The target is a leucine-rich repeat-containing protein from Sulfurovum.

Target sequence: MHKQALEKIALCKKKKLTYLDLSGLGLTEVPSELAALIWLETLSLSDNHISDITPLSSLKKLHKLSLSHNRISDLSPLSSHAKMKFLFIQENHITNITPLHHLTALKKVVAHNNHIQDVTSLTSQQNLVYLDLKDNPIQDVNILNTFSNLLVIKI

Starting nanobody, numbered sequentially along its chain: QVKLQESGGGLVQPGGSLRLSCASSVPVSSINIMGWYRQAPGKQRELVAGINRSGSTGYADSVKGRFTISRDDAKNTVFLQMNSLTTEDTAVYYCNALFLGGNSALEYWGQGTQVTVSS

Structure prediction before any mutation:
């Protein structure tokens, strides 16, 4: 599984591919080699056993990222990914989404099945159209009235 | 309880047009998001178009450029203008209203109106 991920990373690096799928490989950690792929625009790490996403902090060109179905709780490595438009973080252990505060290009966020209570950090996402927060202990949904483009909400 | 009543469905030839209406028992200006959804036989209900309180609109890719959602606050009505219809648009169309309050959202659905595009 780790060897398969390294082979895919090596091919992506050799061909300068903008898309990389490392989903379902039984990964317990993000391979450090991934951090060198700074041109990536689309990445999937879904359906693994990952908790530490620090290697992703260098991937500033990502506009689509799937981290679904992992063991992630700390989103701080994503705090400066200003080009992010589509983010899939469902089925993790997330409580704090304040790292998403500056990601003002976000159009779609899927975050169901986490432990999120406070969504006030999302109020700056003026481009947000789709927000899935189902199966989270959300405390106050009235703040969602401040989104000018939000059209789909699941809670 | 909020009541939503759809009308304007029917049978139409490919390339034709229909206008759906959704009358609300409460002021549409008080509803956070209103939308049109559709469900074809054997498929899941999907969003077609939405309009929020600020007047922003959005569309499914399959209908963008052909369908227009609008609202008339004085008539408490939301409309869906459907142009250039194809057989893929055949479905029951549902009006949806979403209210945000407290720690939850409340959804209300109309009974649906059938749109059939004959080949």

All structures here are computer models, and every effect on binding is predicted from them rather than measured.

## Variant 1

With the starting nanobody as the reference, what comes of I to R at position 33 (CDR1), S to P at 54 (CDR2) and A to L at 105 (CDR3)?

The combination is predicted to be harmful, and no reliable pose emerges. Binder I33 normally packs against target L151 and I153, a greasy surface that probably suits charged arginine poorly. The other changes also disturb contacts, with target S148 and I155.

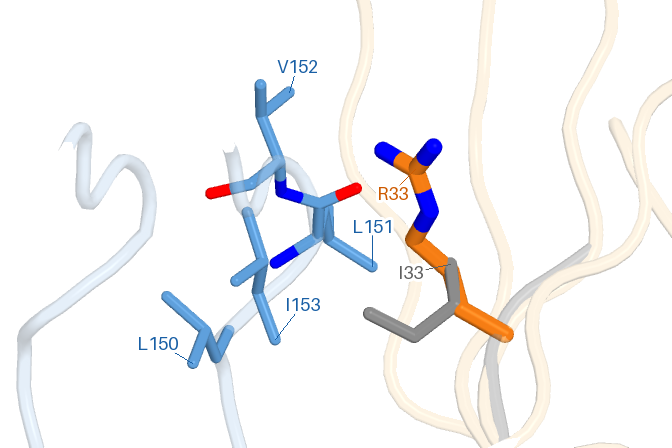
I to R at 33 near target L150–I153, overlaid on the reference pose, with old side chain gray, new orange and target blue. Throughout, dashed lines are the polar contacts of just the one model drawn; only those that persist from model to model count as bonds in the text.

## Variant 2

What about S to A at position 54 and S to G at 56, both in CDR2, with N to R at 103 in CDR3?

These changes are predicted to be harmless but no real gain, so the reference stays. The serines' hydrogen bonds to target S148 and N149 go, while binder A54 packs against S148 and R103 rests on target Q139 as asparagine did. Those hydroxyls seem dispensable here.

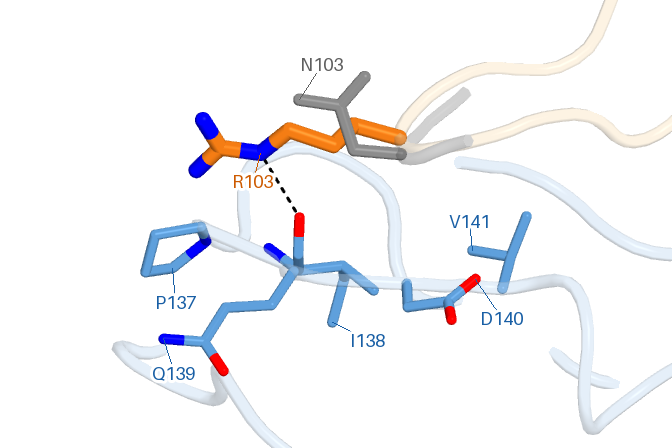
N to R at 103 beside target P137–V141.

## Variant 3

How do N to H at position 32 and L to W at 98, in CDR3, fare?

The pair is predicted to be helpful and becomes the reference. Binder W98 spans target I153 and I155, where leucine reached only I153, plausibly covering more hydrophobic surface. H32 packs against target N145 instead of hydrogen bonding. Binder G102 shifts its backbone bond from target V141 to N142, and N103 leaves Q139.

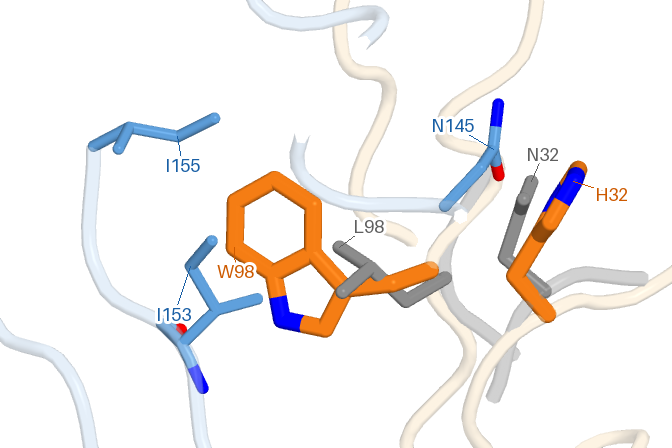
L to W at 98 and N to H at 32, with target N145, I153 and I155.

## Variant 4

What follows from I to N at position 33 and G to S at 102, in CDR3?

Both together are predicted to be very harmful, leaving the docking uncertain. Polar asparagine is probably a poor partner for target L150 and L151, which isoleucine covers. Serine might also restrict the backbone that bonds to target N142.

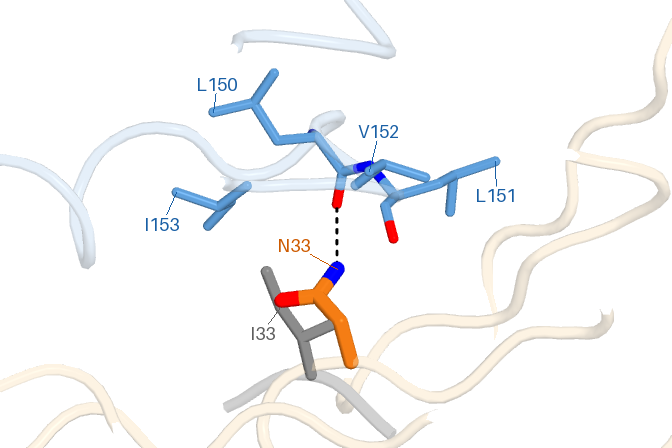
I to N at 33 beside target L150–I153.

## Variant 5

How does CDR2 take G to F at position 50, S to L at 54 and G to M at 58?

The variant is predicted to be severely harmful, and the model cannot place it confidently. Both binder glycines skim target L151, so large side chains may not fit. Leucine also removes the hydroxyl that bonds to target S148.

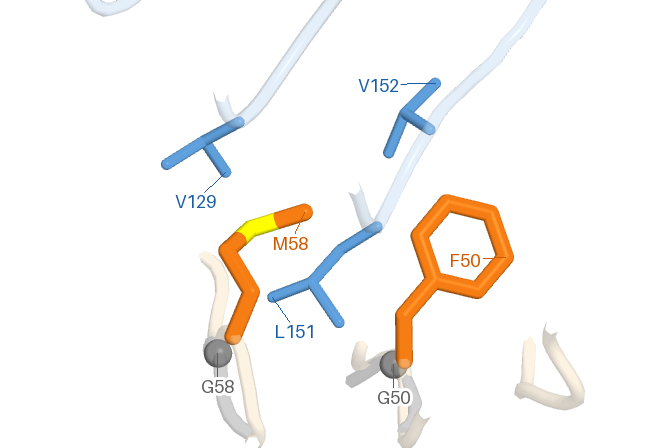
G to F at 50 and G to M at 58, overlaid on the reference pose near target V129, L151 and V152.

## Variant 6

What happens with H to N at position 32, S to A at 54 and N to R at 103?

This set is predicted to be helpful, making it the new reference. Binder N32 regains its hydrogen bond to target N145, and A54 trades its bond to S148 for packing. R103 bonds backbone to backbone with target V141, which asparagine only brushed, perhaps steadying CDR3.

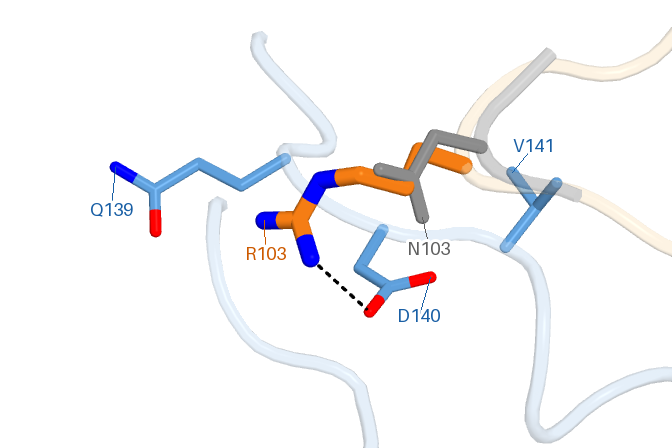
N to R at 103 beside target Q139–V141.

## Variant 7

What of I to W at position 33, with G to N at 101 and S to Y at 104 in CDR3?

The prediction is that they are very harmful, with no dependable pose. Binder I33 nestles against target L150, L151 and I153, where tryptophan may be too bulky. The other two positions had only faint contacts, but their growth could matter too.

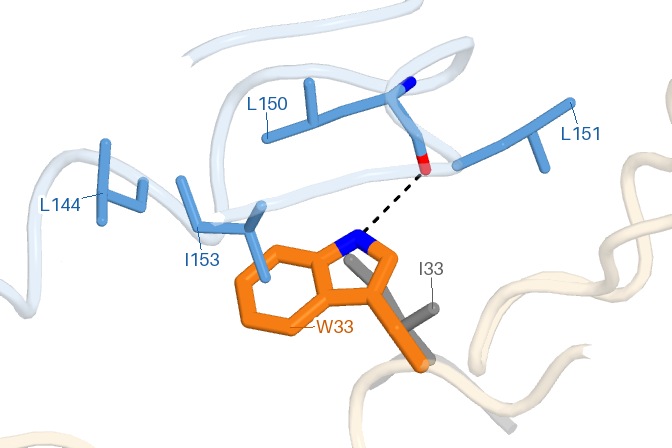
I to W at 33 with target L144, L150, L151 and I153.

## Variant 8

How do G to R at position 102 and E to Y at 107, in CDR3, turn out?

They are predicted to be strongly harmful, and the complex is left unresolved. Binder G102 bonds to target N142 through its backbone, possibly in a shape that favors glycine. E107 has no lasting target contact, so contacts cannot explain any part it plays.

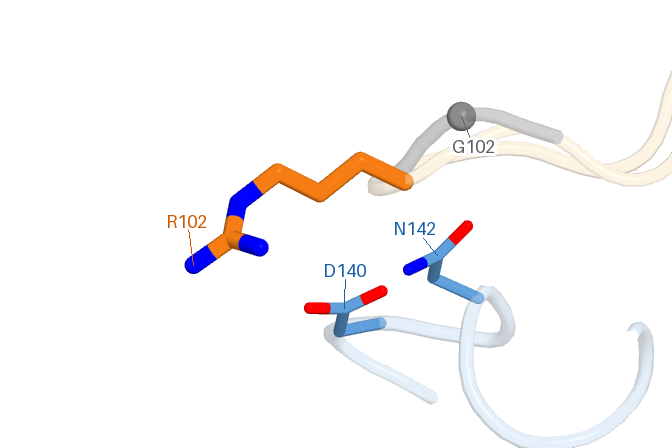
G to R at 102 near target D140 and N142.

## Variant 9

What results from N to T at position 32 and W to F at 98?

This pairing is predicted to be harmful. Binder T32 only grazes target N145, losing the hydrogen bond, while F98 still packs against I153. Binder L100 gains target V141, but I33 leaves L150 and the backbone bonds from G102 and R103 vanish, suggesting that the loops shift.

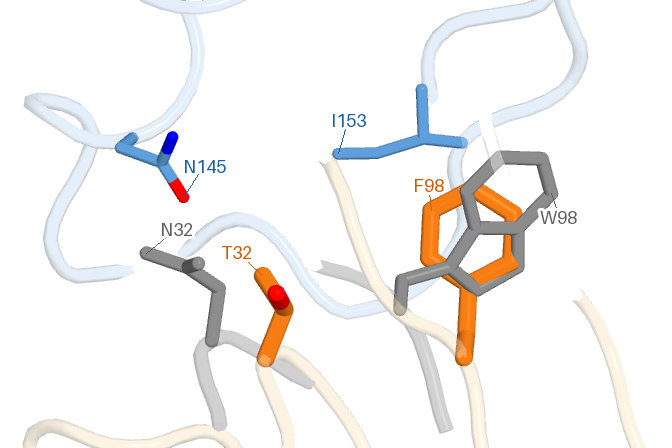
W to F at 98 and N to T at 32, with target N145 and I153.

## Variant 10

How does CDR3 respond to L to I at position 100, G to H at 101 and G to L at 102?

The changes are predicted to be harmful. Binder I100 packs against target L144 and N145, but lacks leucine's I153 contact and backbone bond to N145. H101 makes no lasting contact, bonds to target N142 and V141 disappear, and A54 leaves S148. Branched, bulkier residues may distort the loop.

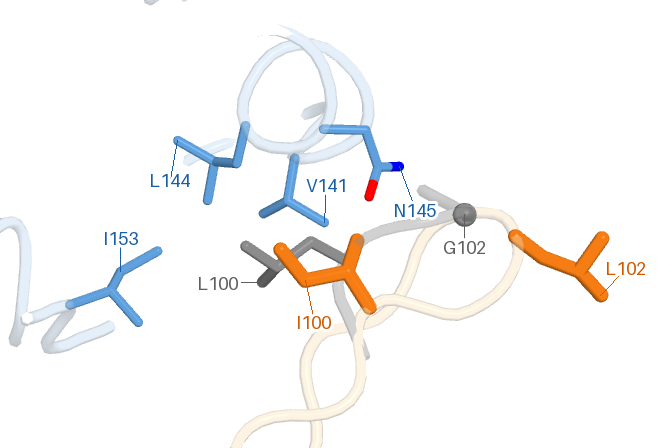
L to I at 100 and G to L at 102, with target V141, L144, N145 and I153.

## Variant 11

What about A to S at position 54, R to N at 103 and S to N at 104?

Together they are predicted to be harmful. Binder S54 recovers its hydrogen bond to target S148, but N103 loses the backbone bond to V141, which position 104 still just brushes. That CDR3 anchor may matter more than the hydroxyl.

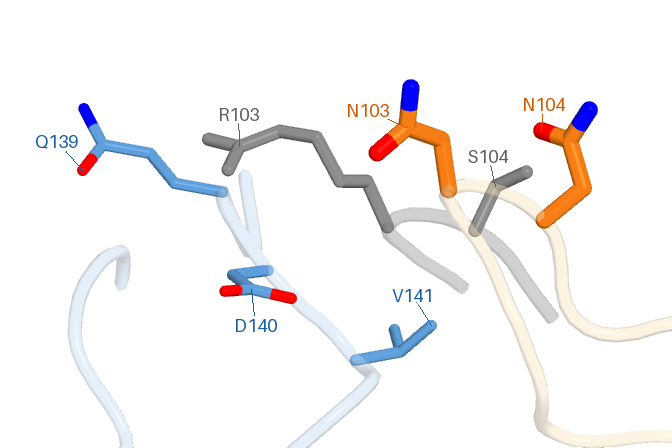
R to N at 103 and S to N at 104, beside target Q139–V141.

## Variant 12

What do N to F at position 32, G to Y at 101 and R to S at 103 bring?

The trio is predicted to be helpful and takes over as the reference. Binder F32 exchanges a hydrogen bond for packing against hydrophobic target L144, L150 and I153, a plausible source of the gain. Binder R53 now bonds to target N145, and S103 touches D140 while keeping the V141 bond. Y101 has no lasting contact, L100 leaves I153, and the backbone bonds from L100 and G102 go.

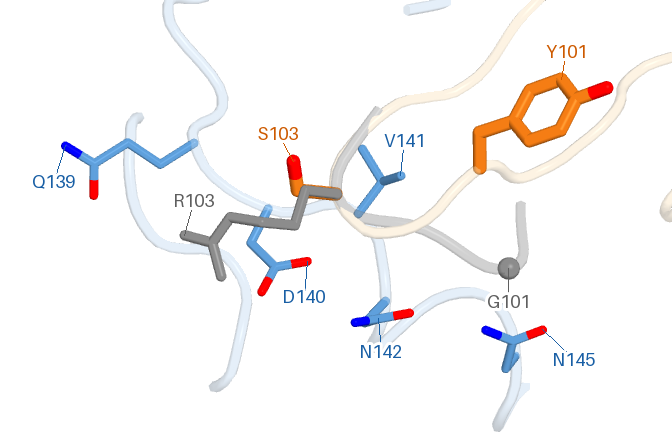
R to S at 103 and G to Y at 101, with target Q139–N142 and N145.

## Variant 13

How do G to E at position 50 and S to G at 56 fare?

This variant is predicted to be very harmful, and its placement is uncertain. Glutamate would bring bulk and charge beside target L151. It is the likelier cause, since binder S56 makes only light contacts and glycine there was tolerated in variant 2.

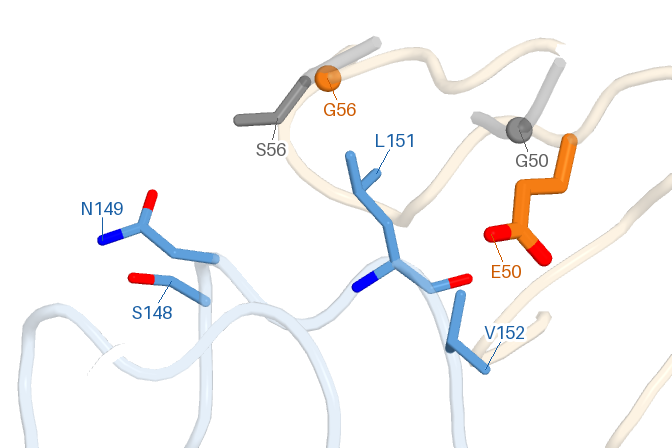
S to G at 56 and G to E at 50, with target S148, N149, L151 and V152.

## Variant 14

What follows from S to G at position 56, S to R at 103 and E to Y at 107?

The result is predicted to be severely harmful, with no trustworthy pose. Old contacts explain little: binder S103 holds target D140 and V141, but arginine has kept the V141 bond before. Suspicion falls on Y107, shared with variant 8.

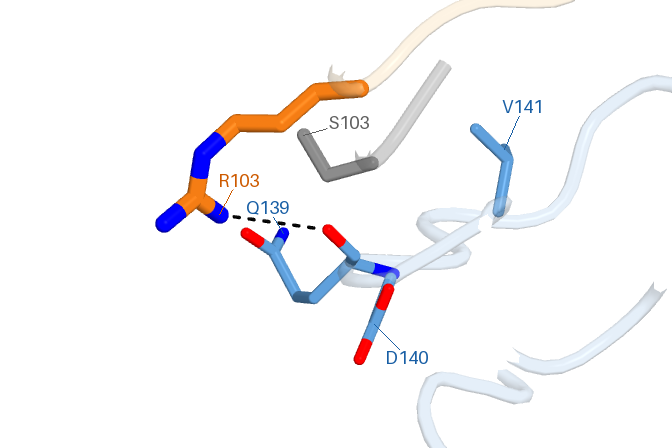
S to R at 103 beside target Q139–V141.

## Variant 15

What comes of I to M at position 33 and T to V at 57, in CDR2?

These are predicted to be very harmful. Binder M33 keeps target L150 and L151 and adds I153, while position 57 still skims L151. Yet binder S103 loses both D140 and V141, so local packing does not explain the result, though CDR3 coming loose might.

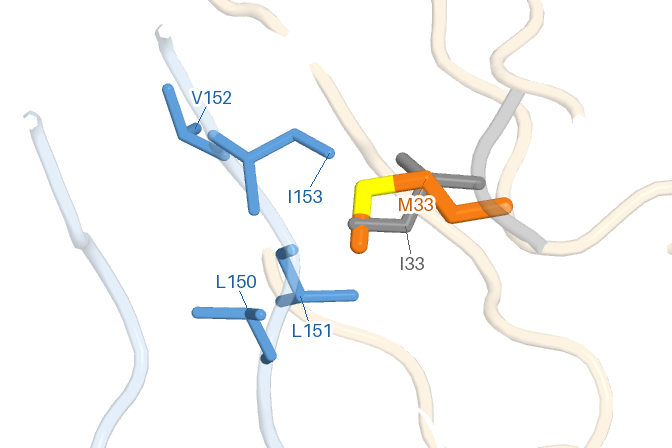
I to M at 33 beside target L150–I153.

## Variant 16

What happens with S to G at position 56, T to I at 57 and S to R at 103?

The combination is predicted to be helpful and becomes the reference. Binder R103 keeps the V141 bond and adds a salt bridge to acidic target D140. G56 now bonds to target S148's backbone, while I57 only skims L151. Binder N52 moves its bond from S148 to F147 and leaves L151, and F32 gains N145. Variant 14 differs only at 57 and 107, so those positions account for the contrast.

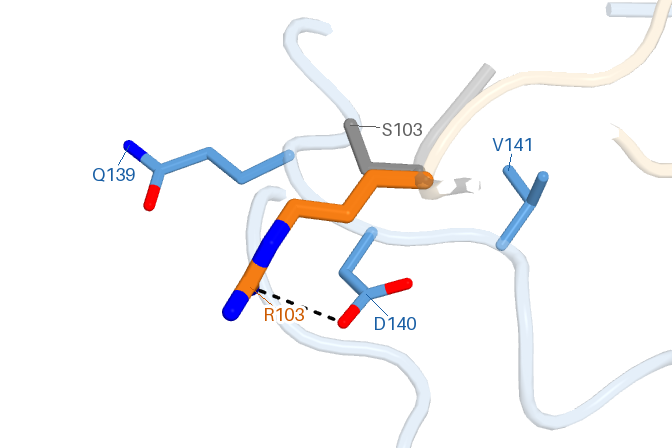
S to R at 103 with target Q139, D140 and V141.

## Variant 17

How does CDR3 take Y to L at position 101, G to R at 102 and S to G at 104?

The set is predicted to be harmful. The new residues merely brush target D140–N142, while binder R103 loses its salt bridge and backbone bond. Replacing G102 may again reshape the loop.

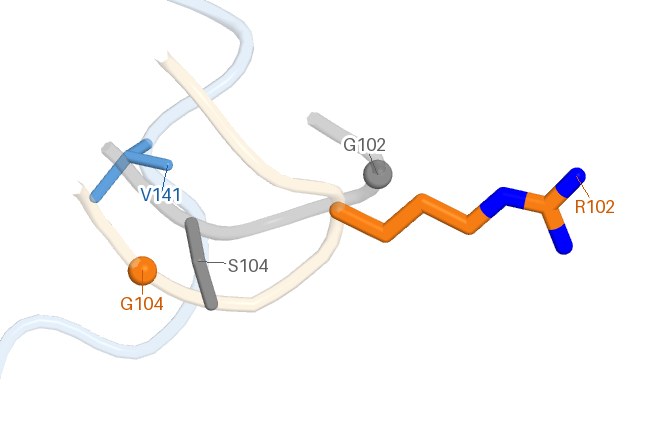
G to R at 102 and S to G at 104, near target V141.

## Variant 18

And Y to L at position 101, G to R at 102 and E to Y at 107?

This is predicted to be strongly harmful, and no convincing pose forms. Among the replaced residues only binder G102 touches the target, lightly at N142, so contacts explain little. Every variant carrying Y107 has lacked a reliable pose, although that change never appears alone.

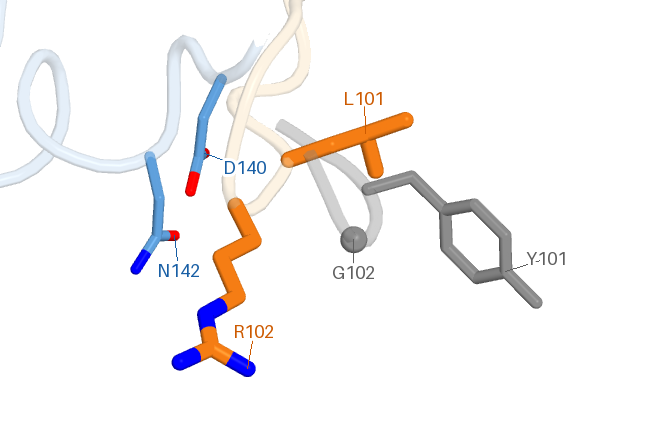
G to R at 102 and Y to L at 101, overlaid on the reference pose near target D140 and N142.

## What the target wants

Variant 16 is the best overall, predicted to bind far better than the start, with a moderately confident interface. It carries F32, A54, G56, I57, W98, Y101 and R103.

Final sequence: QVKLQESGGGLVQPGGSLRLSCASSVPVSSIFIMGWYRQAPGKQRELVAGINRAGGIGYADSVKGRFTISRDDAKNTVFLQMNSLTTEDTAVYYCNAWFLYGRSALEYWGQGTQVTVSS

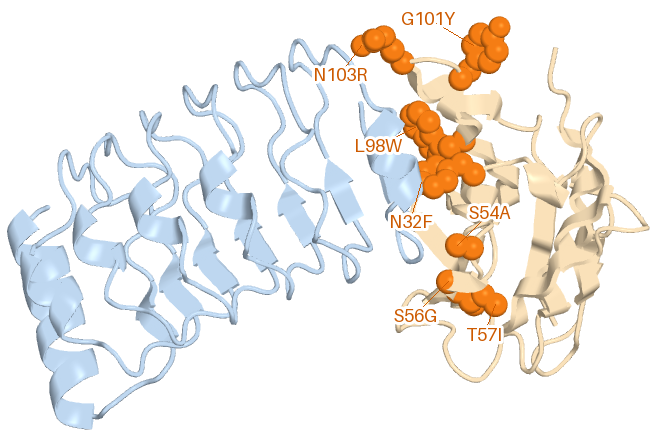
The final complex, target pale blue and binder pale orange, with side chains that differ from the start as orange spheres.

The predictions favor hydrophobic cover for target L144, L150, L151 and I153, supplied by aromatic binder residues at 32 and 98, isoleucine at 33 and leucine at 100. Along the target's F147–L150 loop, they favor backbone-directed hydrogen bonds from binder N52 and G56, with small A54 alongside. Binder R53 bonds to target N145, and R103 anchors CDR3 through D140's charge and V141's backbone.

They disfavor replacing binder I33, G50 or G102, placing proline or leucine at 54, and putting tyrosine at 107. Because the changes all come in groups, these single-position preferences remain inferences.